# Editing a minibinder against a TonB-dependent receptor plug domain-containing protein

The target is a TonB-dependent receptor plug domain-containing protein from Flavobacteriales.

Target sequence: MNWINSLEEVNTKGEKLKVIIEKIKTDSIISQSDITEKIVIKVNDGENVNDAINKKTKCKIVFVLIQGKVGHLLDLNQYPNYSVVLKYLTEETIDSIEILKDEKATSLYGSRAICGAVIMKSNNKKLKKLIRKSLRK

Starting binder: SREFEELESLARNFERIAARNGFDDVRAEARETGGRPEVVVTVPDAEALAPVVLLASQVFPFPFVVRAN

The predicted pose of the binder on its target:
């Protein structure tokens, strides 16, 4: 199953953003308690611990927003307040989307990006203010 | 606080991890912002923002921010 390949086939920036937002919501919100709790993996008798971890943990697509000079991880498990920001990720607020997969992703970012990364860049001032408010700086 | 001091230790360890992964001049410090402990990572240029966010996401189980000088 390769969600990141299907994202590349979406034709427009605006439609890519809709698909990205839905994936962030479903990955983070639905599995929020699972991610926090499921780092602990049950190991069956005779099973190698590393094999059990690999079977139970899915590799994770990483969603990054670069707003000006600041990088943000769009992970609603770590930063639930980012849910307010998701509705403002639009064709107007996002300047570019870079999709990193396979060897391009791993050669640039190491094995941690093996399932892919999506990098969104923005210089939109309204989005910047919303992000700052969400982080309460 | 005890949690703040743990974040400071992890921040120093992250600087070593970043250097091992080819990210020179990465700095990290613990900070309490609005009563929430977090790590702020500073990279020397904007090209390192995304890859350092990716690295930090695999190292820190807690809130972090990555910013460029």
């Amino acid at each position: 199953m390769n969600w990141i390949n299907s994202l590349e086939e979406v034709n427009t920036k605006g439609e890519k953003l809709k698909v990205i937002i839905e994936k962030i919501k479903t990955d983070s919100i639905i599995s929020q308690s699972d991610i926090t709790e499921k780092i602990v993996i049950k190991v069956n008798d005779g099973e190698n611990v590393n094999d059990a971890i690999n079977k139970k943990t899915k590799c994770k697509i990483v969603f990054v927003l670069i707003q000006g000079k600041v990088g943000h991880l769009l992970d609603l498990n770590q930063y639930p307040n980012y849910s307010v920001v998701l509705k403002y990720l639009t064709e107007e607020t996002i300047d570019s989307i870079e999709i990193l997969k396979d060897e391009k992703a791993t050669s640039l970012y190491g094995s941690r990006a093996i399932c892919g990364a999506v990098i969104m860049k923005s210089n939109n001032k309204k989005l910047k203010k919303l992000i700052r408010k969400s982080l309460r700086k | 606080s005890r949690e703040f001091e743990e974040l400071e230790s992890l921040a120093r360890n992250f600087e070593r991890i970043a250097a091992r992964n080819g990210f020179d001049d990465v700095r990290a410090e613990a900070r309490e912002t609005g009563g929430r402990p977090e790590v702020v990572v500073t990279v020397p240029d904007a090209e390192a923002l995304a890859p350092v966010v990716l690295l930090a996401s695999q190292v820190f189980p807690f809130p972090f921010v990555v910013r460029a000088n």

All structures and outcomes described here are computed predictions, and none is an experimental measurement.

## Candidate 1

The pair p.Glu38Arg/p.Val66Met is predicted to be severely damaging. Binder Glu38, on strand 2, has no steady target contact, whereas Val66, on strand 3, forms a backbone hydrogen bond with target Gly71. The candidate has no reliable pose. Methionine may disturb the strand pairing, but the charge reversal could also be responsible. The starting design remains the baseline.

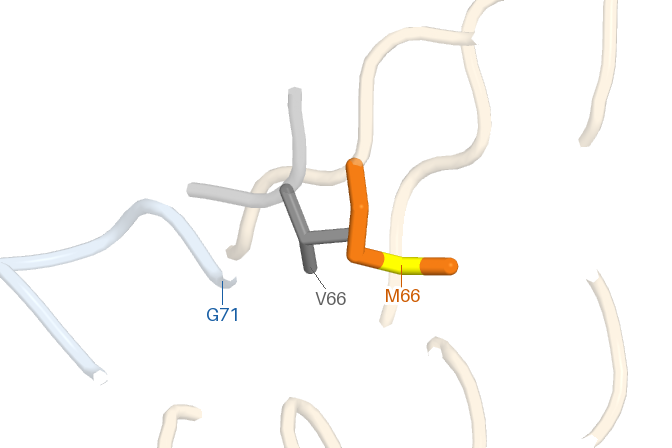
The p.Val66Met edit beside target Gly71, with the old side chain gray, the new one orange and target residues blue. Each close-up shows one of several predicted models, with close polar atoms joined by dashes; the text follows the consensus of the predictions, so the two can differ.

## Candidate 2

With p.Val53Gln/p.Leu54Ile, the design is expected to be a much weaker binder. Both positions lie on helix 2: Val53 rests against target Val64, Gly71 and Leu73, and Leu54 against target Val62, Tyr109 and Ala117. No dependable complex emerges. A polar amide plausibly suits this greasy surface poorly, though isoleucine's different branching may contribute. Neither edit is kept.

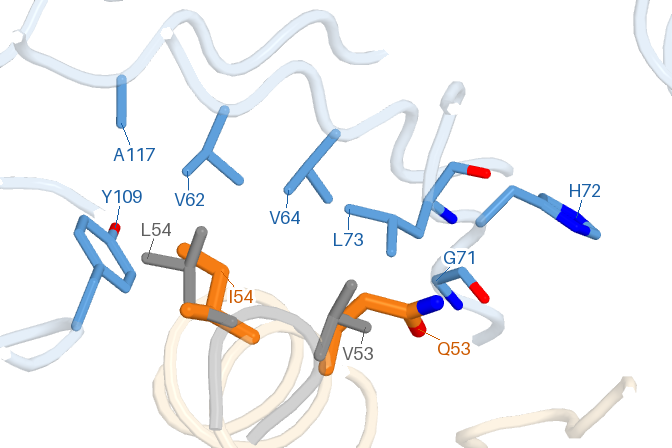
The p.Val53Gln/p.Leu54Ile edits with target Val62, Val64, Gly71, Leu73 and Tyr109.

## Candidate 3

Predicted affinity is far lower with p.Ser57Ile, and the edit is discarded. Binder Ser57, on helix 2, touches target Leu73; with isoleucine, the binder's placement becomes uncertain. A leucine neighbor might seem to invite a hydrophobic partner, but there may be too little room for a larger, β-branched side chain.

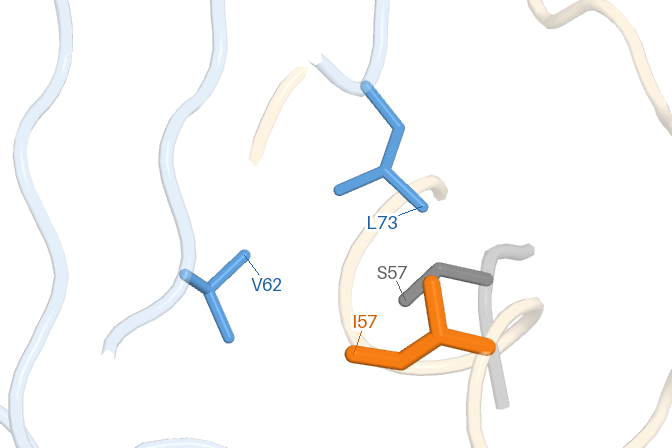
The p.Ser57Ile edit near target Val62 and Leu73.

## Candidate 4

The combination p.Leu49Ile/p.Phe64His is predicted to be helpful and becomes the baseline. On helix 2, Ile49 retains leucine's contacts with target Ile66 and Lys69. On strand 3, Phe64 touches target Leu73 and makes a backbone hydrogen bond to target Tyr79; the smaller, more polar His64 instead packs against that tyrosine.

Other binder residues adjust. Ser57 leaves target Leu73 for Tyr79 and gains a backbone hydrogen bond to target Gln78, while Phe60 loses its own. Ala50 trades target Ile119 for Val64. The benefit may come from this reseating, and neither edit can be credited alone.

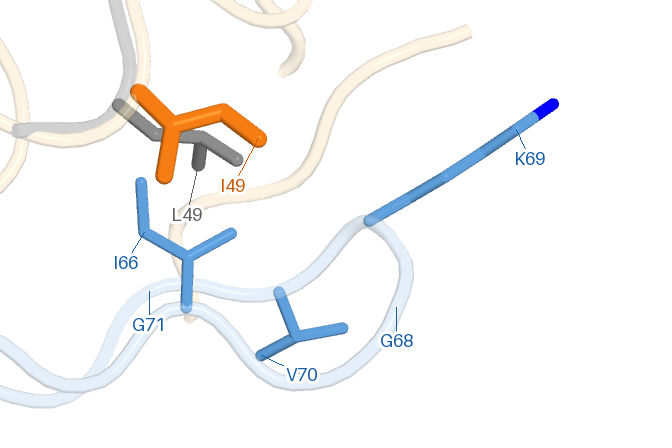
The p.Leu49Ile edit with target Ile66, Lys69, Val70 and Gly71.

## Candidate 5

The candidate carrying p.Leu54Met/p.His64Val is inferior by the score. Binder Met54 preserves contact with target Val62 and Tyr109, adding packing and a backbone hydrogen bond with target Arg112. Binder Val64, however, has no lasting contact. Ser57 also loses target Tyr79, although Pro63 gains it, and Arg67 loses target Val70. The additions apparently fail to offset the costs, and the baseline stands.

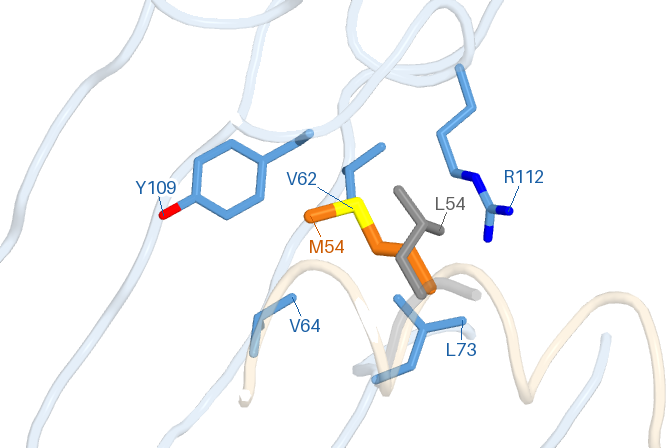
The p.Leu54Met edit among target Val62, Leu73, Tyr109 and Arg112.

## Candidate 6

Together, p.Gln58Met/p.His64Arg are predicted to be harmful and are not retained. Gln58, on helix 2, lies against target Arg112, which methionine only grazes. Binder Arg64 contacts target Val70 in place of Tyr79, which binder Pro63 picks up.

Strand 3 appears to slip. Binder Val65 takes over the backbone bond to target Gly71 from Val66, which now touches target Lys69. Binder Arg67 loses target Val70, and Ala68 loses its backbone bond to Lys69. This altered register is a plausible source of the penalty.

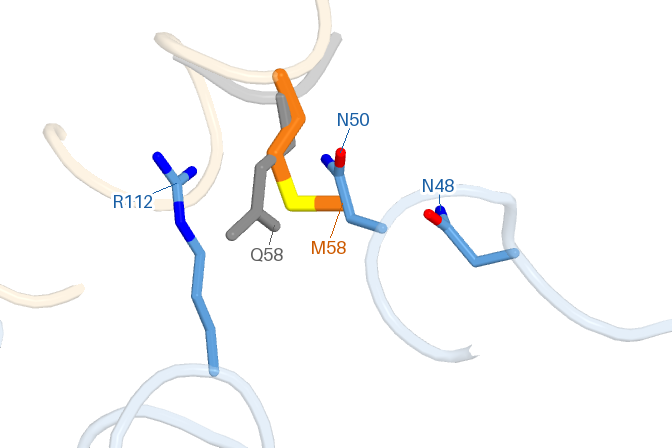
The p.Gln58Met edit near target Asn48, Asn50 and Arg112.

## Candidate 7

The edit p.Ala50Leu is predicted to be harmless, with no clear gain. Ala50, on helix 2, contacts target Val64 and Tyr109, and leucine additionally reaches target Ile119. Binder Phe60 gains a backbone hydrogen bond to target Tyr79, while Ala68 stops packing against target Lys69. Extra hydrophobic contact does not necessarily improve a design, and alanine stays in the baseline.

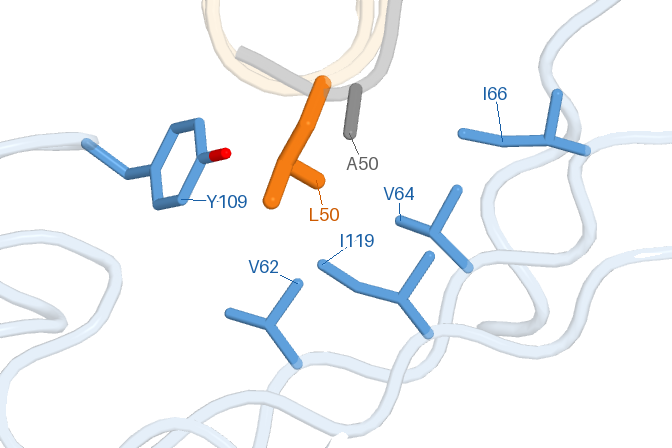
The p.Ala50Leu edit with target Val64, Ile66, Tyr109 and Ile119.

## Candidate 8

A much weaker binder is expected from p.Ile49Trp/p.Ala50Trp. In the baseline, Ile49 meets target Ile66 and Lys69, and Ala50 meets target Val64 and Tyr109. The candidate cannot be placed reliably. Two adjacent indole rings probably hold helix 2 away from the target's strands, although either might suffice. Both edits are dropped.

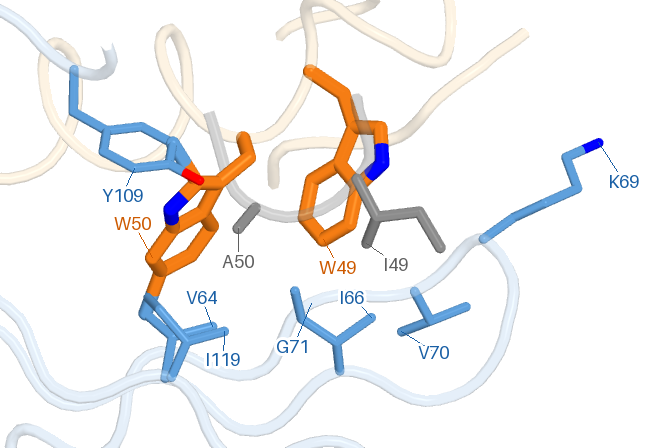
The p.Ile49Trp/p.Ala50Trp edits with target Val64, Ile66, Lys69 and Tyr109.

## Candidate 9

For p.Pro51Leu/p.Val66Thr, predicted affinity is far lower, so the baseline is unchanged. Pro51, on helix 2, sits against target Tyr109, and binder Val66 pairs with target Gly71. No trustworthy pose remains. Leucine removes a compact, rigid ring, and threonine adds polarity to the pairing strand, but their effects cannot be separated.

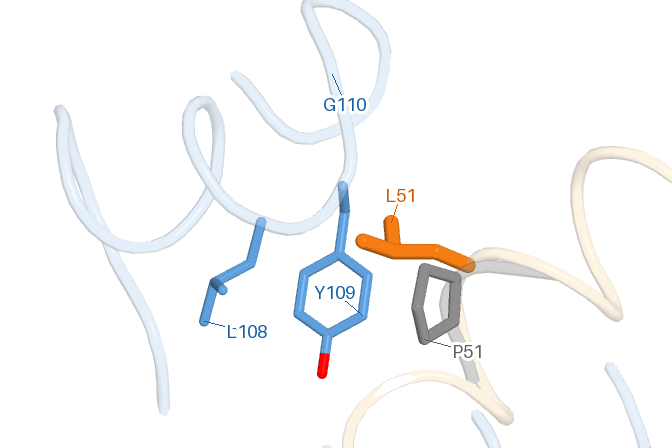
The p.Pro51Leu edit, overlaid on the baseline pose, near target Leu108, Tyr109 and Gly110.

## Candidate 10

The pair p.Ala50Tyr/p.Gln58Arg is predicted to be highly damaging and is set aside. The binding arrangement is too uncertain to define new contacts. Tyrosine may crowd target Val64 and Tyr109, where binder Ala50 fits. Arginine at binder position 58 may also repel target Arg112, against which neutral glutamine rests.

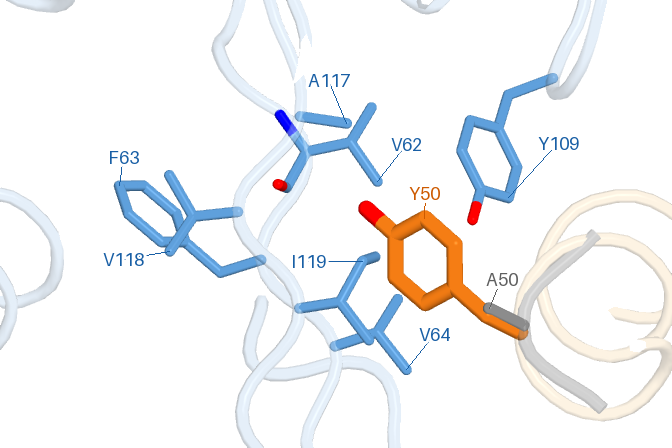
The p.Ala50Tyr edit, overlaid on the baseline pose, with target Val62, Val64, Tyr109 and Ile119.

## Candidate 11

On its own, p.Pro51Thr gives a design that is inferior by the score. Threonine keeps proline's contact with target Tyr109 and adds a hydrogen bond to the backbone of target Leu108. The contacts therefore do not explain the decline. Proline's rigidity may help shape this part of helix 2, and it remains in the baseline.

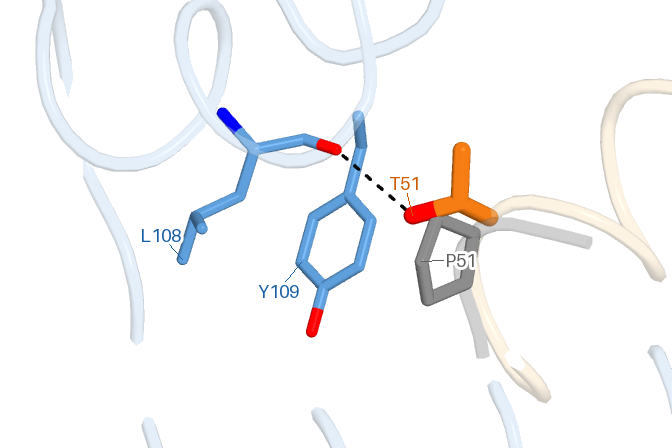
The p.Pro51Thr edit beside target Leu108 and Tyr109.

## Candidate 12

The single edit p.Leu54Met is predicted to be harmful and is not adopted. Both side chains contact target Val62 and Tyr109, so the partners offer no explanation. Flexible methionine may pay a greater cost to settle into the site. The result suggests that this edit also contributes to the decline in candidate 5.

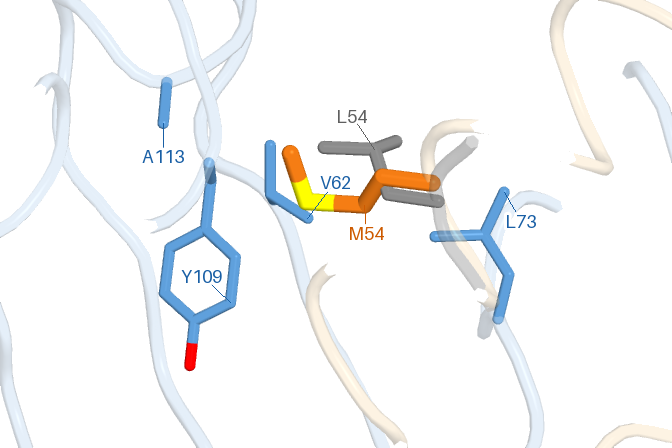
The p.Leu54Met edit with target Val62, Leu73, Tyr109 and Ala113.

## Candidate 13

With p.Val53Ala, the design is expected to be a far weaker binder, and valine stays. Binder Val53 covers target Val64, Gly71 and Leu73; alanine yields no credible pose. Removing two methyl groups probably leaves a gap in the hydrophobic center of the interface. Together with candidate 2, this suggests a need for both adequate volume and nonpolar character.

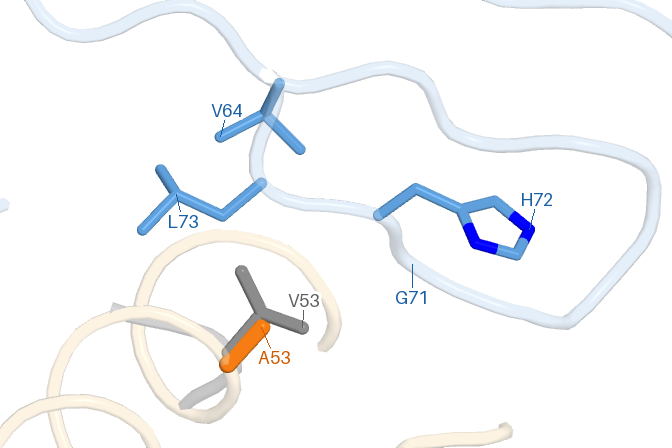
The p.Val53Ala edit, overlaid on the baseline pose, with target Val64, Gly71, His72 and Leu73.

## Candidate 14

The edit p.Ala50Gly is predicted to be advantageous and enters the baseline. Alanine presses on target Val64 and Tyr109, whereas glycine only brushes these residues and target Ile66. Binder Pro51 gains contact with target Leu108, while Gln58 loses target Arg112 and Ala68 loses its packing on target Lys69.

Glycine usually destabilizes a helix, but here it may let helix 2 settle more favorably. Since leucine is tolerated in candidate 7, size alone cannot explain this position's preferences.

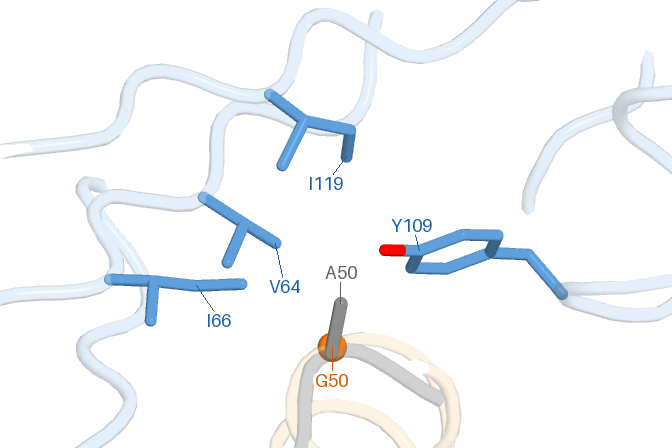
The p.Ala50Gly edit with target Val64, Ile66, Tyr109 and Ile119.

## Candidate 15

Predicted affinity is higher with p.Leu54Trp/p.Ala68Gly, and both edits are carried forward. Binder Leu54 now contacts target Val62, Leu73, Tyr109 and Arg112. Tryptophan keeps these partners, reaches target Lys60 and hydrogen-bonds to the Tyr109 backbone. In the binder's terminal loop, Gly68 preserves alanine's backbone bond with target Lys69.

A broad, rigid indole with an NH donor seems well suited to this site, offering what methionine cannot. It is the likelier source of the gain, but no candidate isolates it.

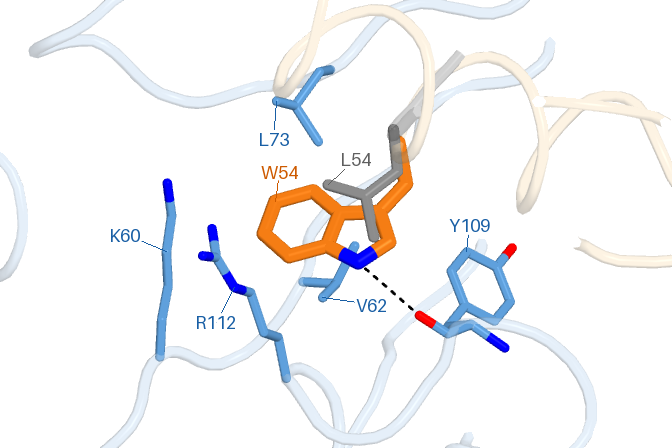
The p.Leu54Trp edit among target Lys60, Val62, Leu73, Tyr109 and Arg112.

## Candidate 16

The candidate bearing p.Val53Gln/p.Ser57Thr is far inferior by the score, leaving the baseline in place. Binder Val53 here contacts target Val64, Gly71 and His72, while Ser57 touches target Tyr79 and makes a backbone hydrogen bond to target Gln78. The edited binder finds no convincing pose. Glutamine again brings polarity to a hydrophobic site, and threonine is β-branched like the isoleucine of candidate 3. Either could be responsible.

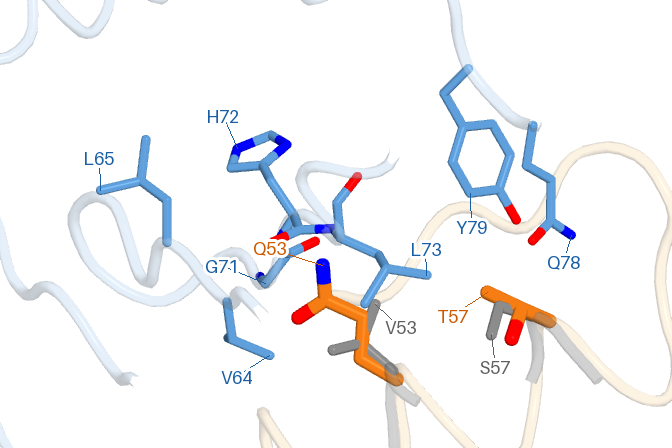
The p.Val53Gln/p.Ser57Thr edits, overlaid on the baseline pose, with target Val64, Gly71, His72, Gln78 and Tyr79.

## Candidate 17

The edit p.Gly50Val is predicted to be very harmful and is not kept. Binder Gly50 lies lightly against target Val64, Ile66 and Tyr109; valine leaves the complex poorly defined. Valine branches close to the backbone, where space may be scarce, whereas leucine branches farther out. Leucine is tested in an earlier baseline, however, so the comparison is imperfect.

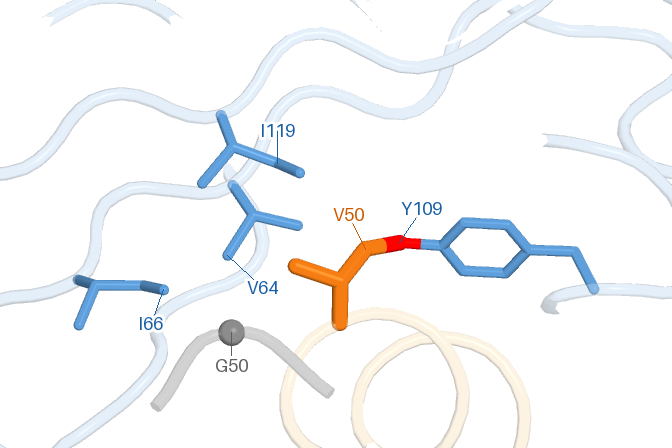
The p.Gly50Val edit with target Val64, Ile66, Tyr109 and Ile119.

## The resulting design

The best design overall is candidate 15, which carries p.Leu49Ile/p.Ala50Gly/p.Leu54Trp/p.Phe64His/p.Ala68Gly. It is expected to be a much stronger binder than the starting design, and its interface is predicted with confidence.

Final binder: SREFEELESLARNFERIAARNGFDDVRAEARETGGRPEVVVTVPDAEAIGPVVWLASQVFPFPHVVRGN

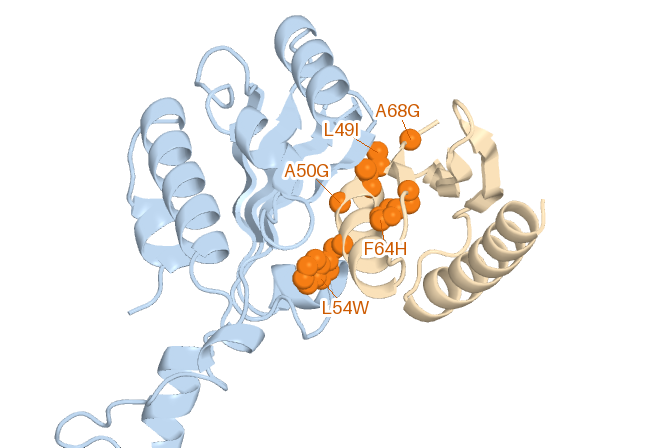
The whole final complex, with the target pale blue, the binder pale orange and side chains that differ from the start shown as orange spheres.

## What this target asks of a binder

The predictions favor a closely fitted, mostly nonpolar face on helix 2. Binder position 49 takes an aliphatic side chain against target Ile66 and Lys69, and position 50 does best with glycine. Rigid Pro51 meets target Leu108 and Tyr109, while Val53 supplies hydrophobic bulk over target Val64, Gly71 and His72. Position 54 accommodates a large aromatic hydrogen-bond donor between target Lys60, Val62, Leu73, Tyr109 and Arg112. Position 57 favors small serine beside target Gln78 and Tyr79.

The predictions also favor keeping strand 3 in register. Binder Val66 pairs with target Gly71, Arg67 rests on target Val70, and Gly68 and Asn69 make backbone bonds to target Lys69. His64 accompanies an improvement, but has no steady contact in the final model.

Edits disfavored on their own are valine at binder position 50, threonine at 51, alanine at 53, methionine at 54 and isoleucine at 57. Aromatics at 50, glutamine at 53 and replacements at 58 or 66 are also suspect, though tested only in pairs. Throughout, the predictions reward a side chain's fit more consistently than added contacts.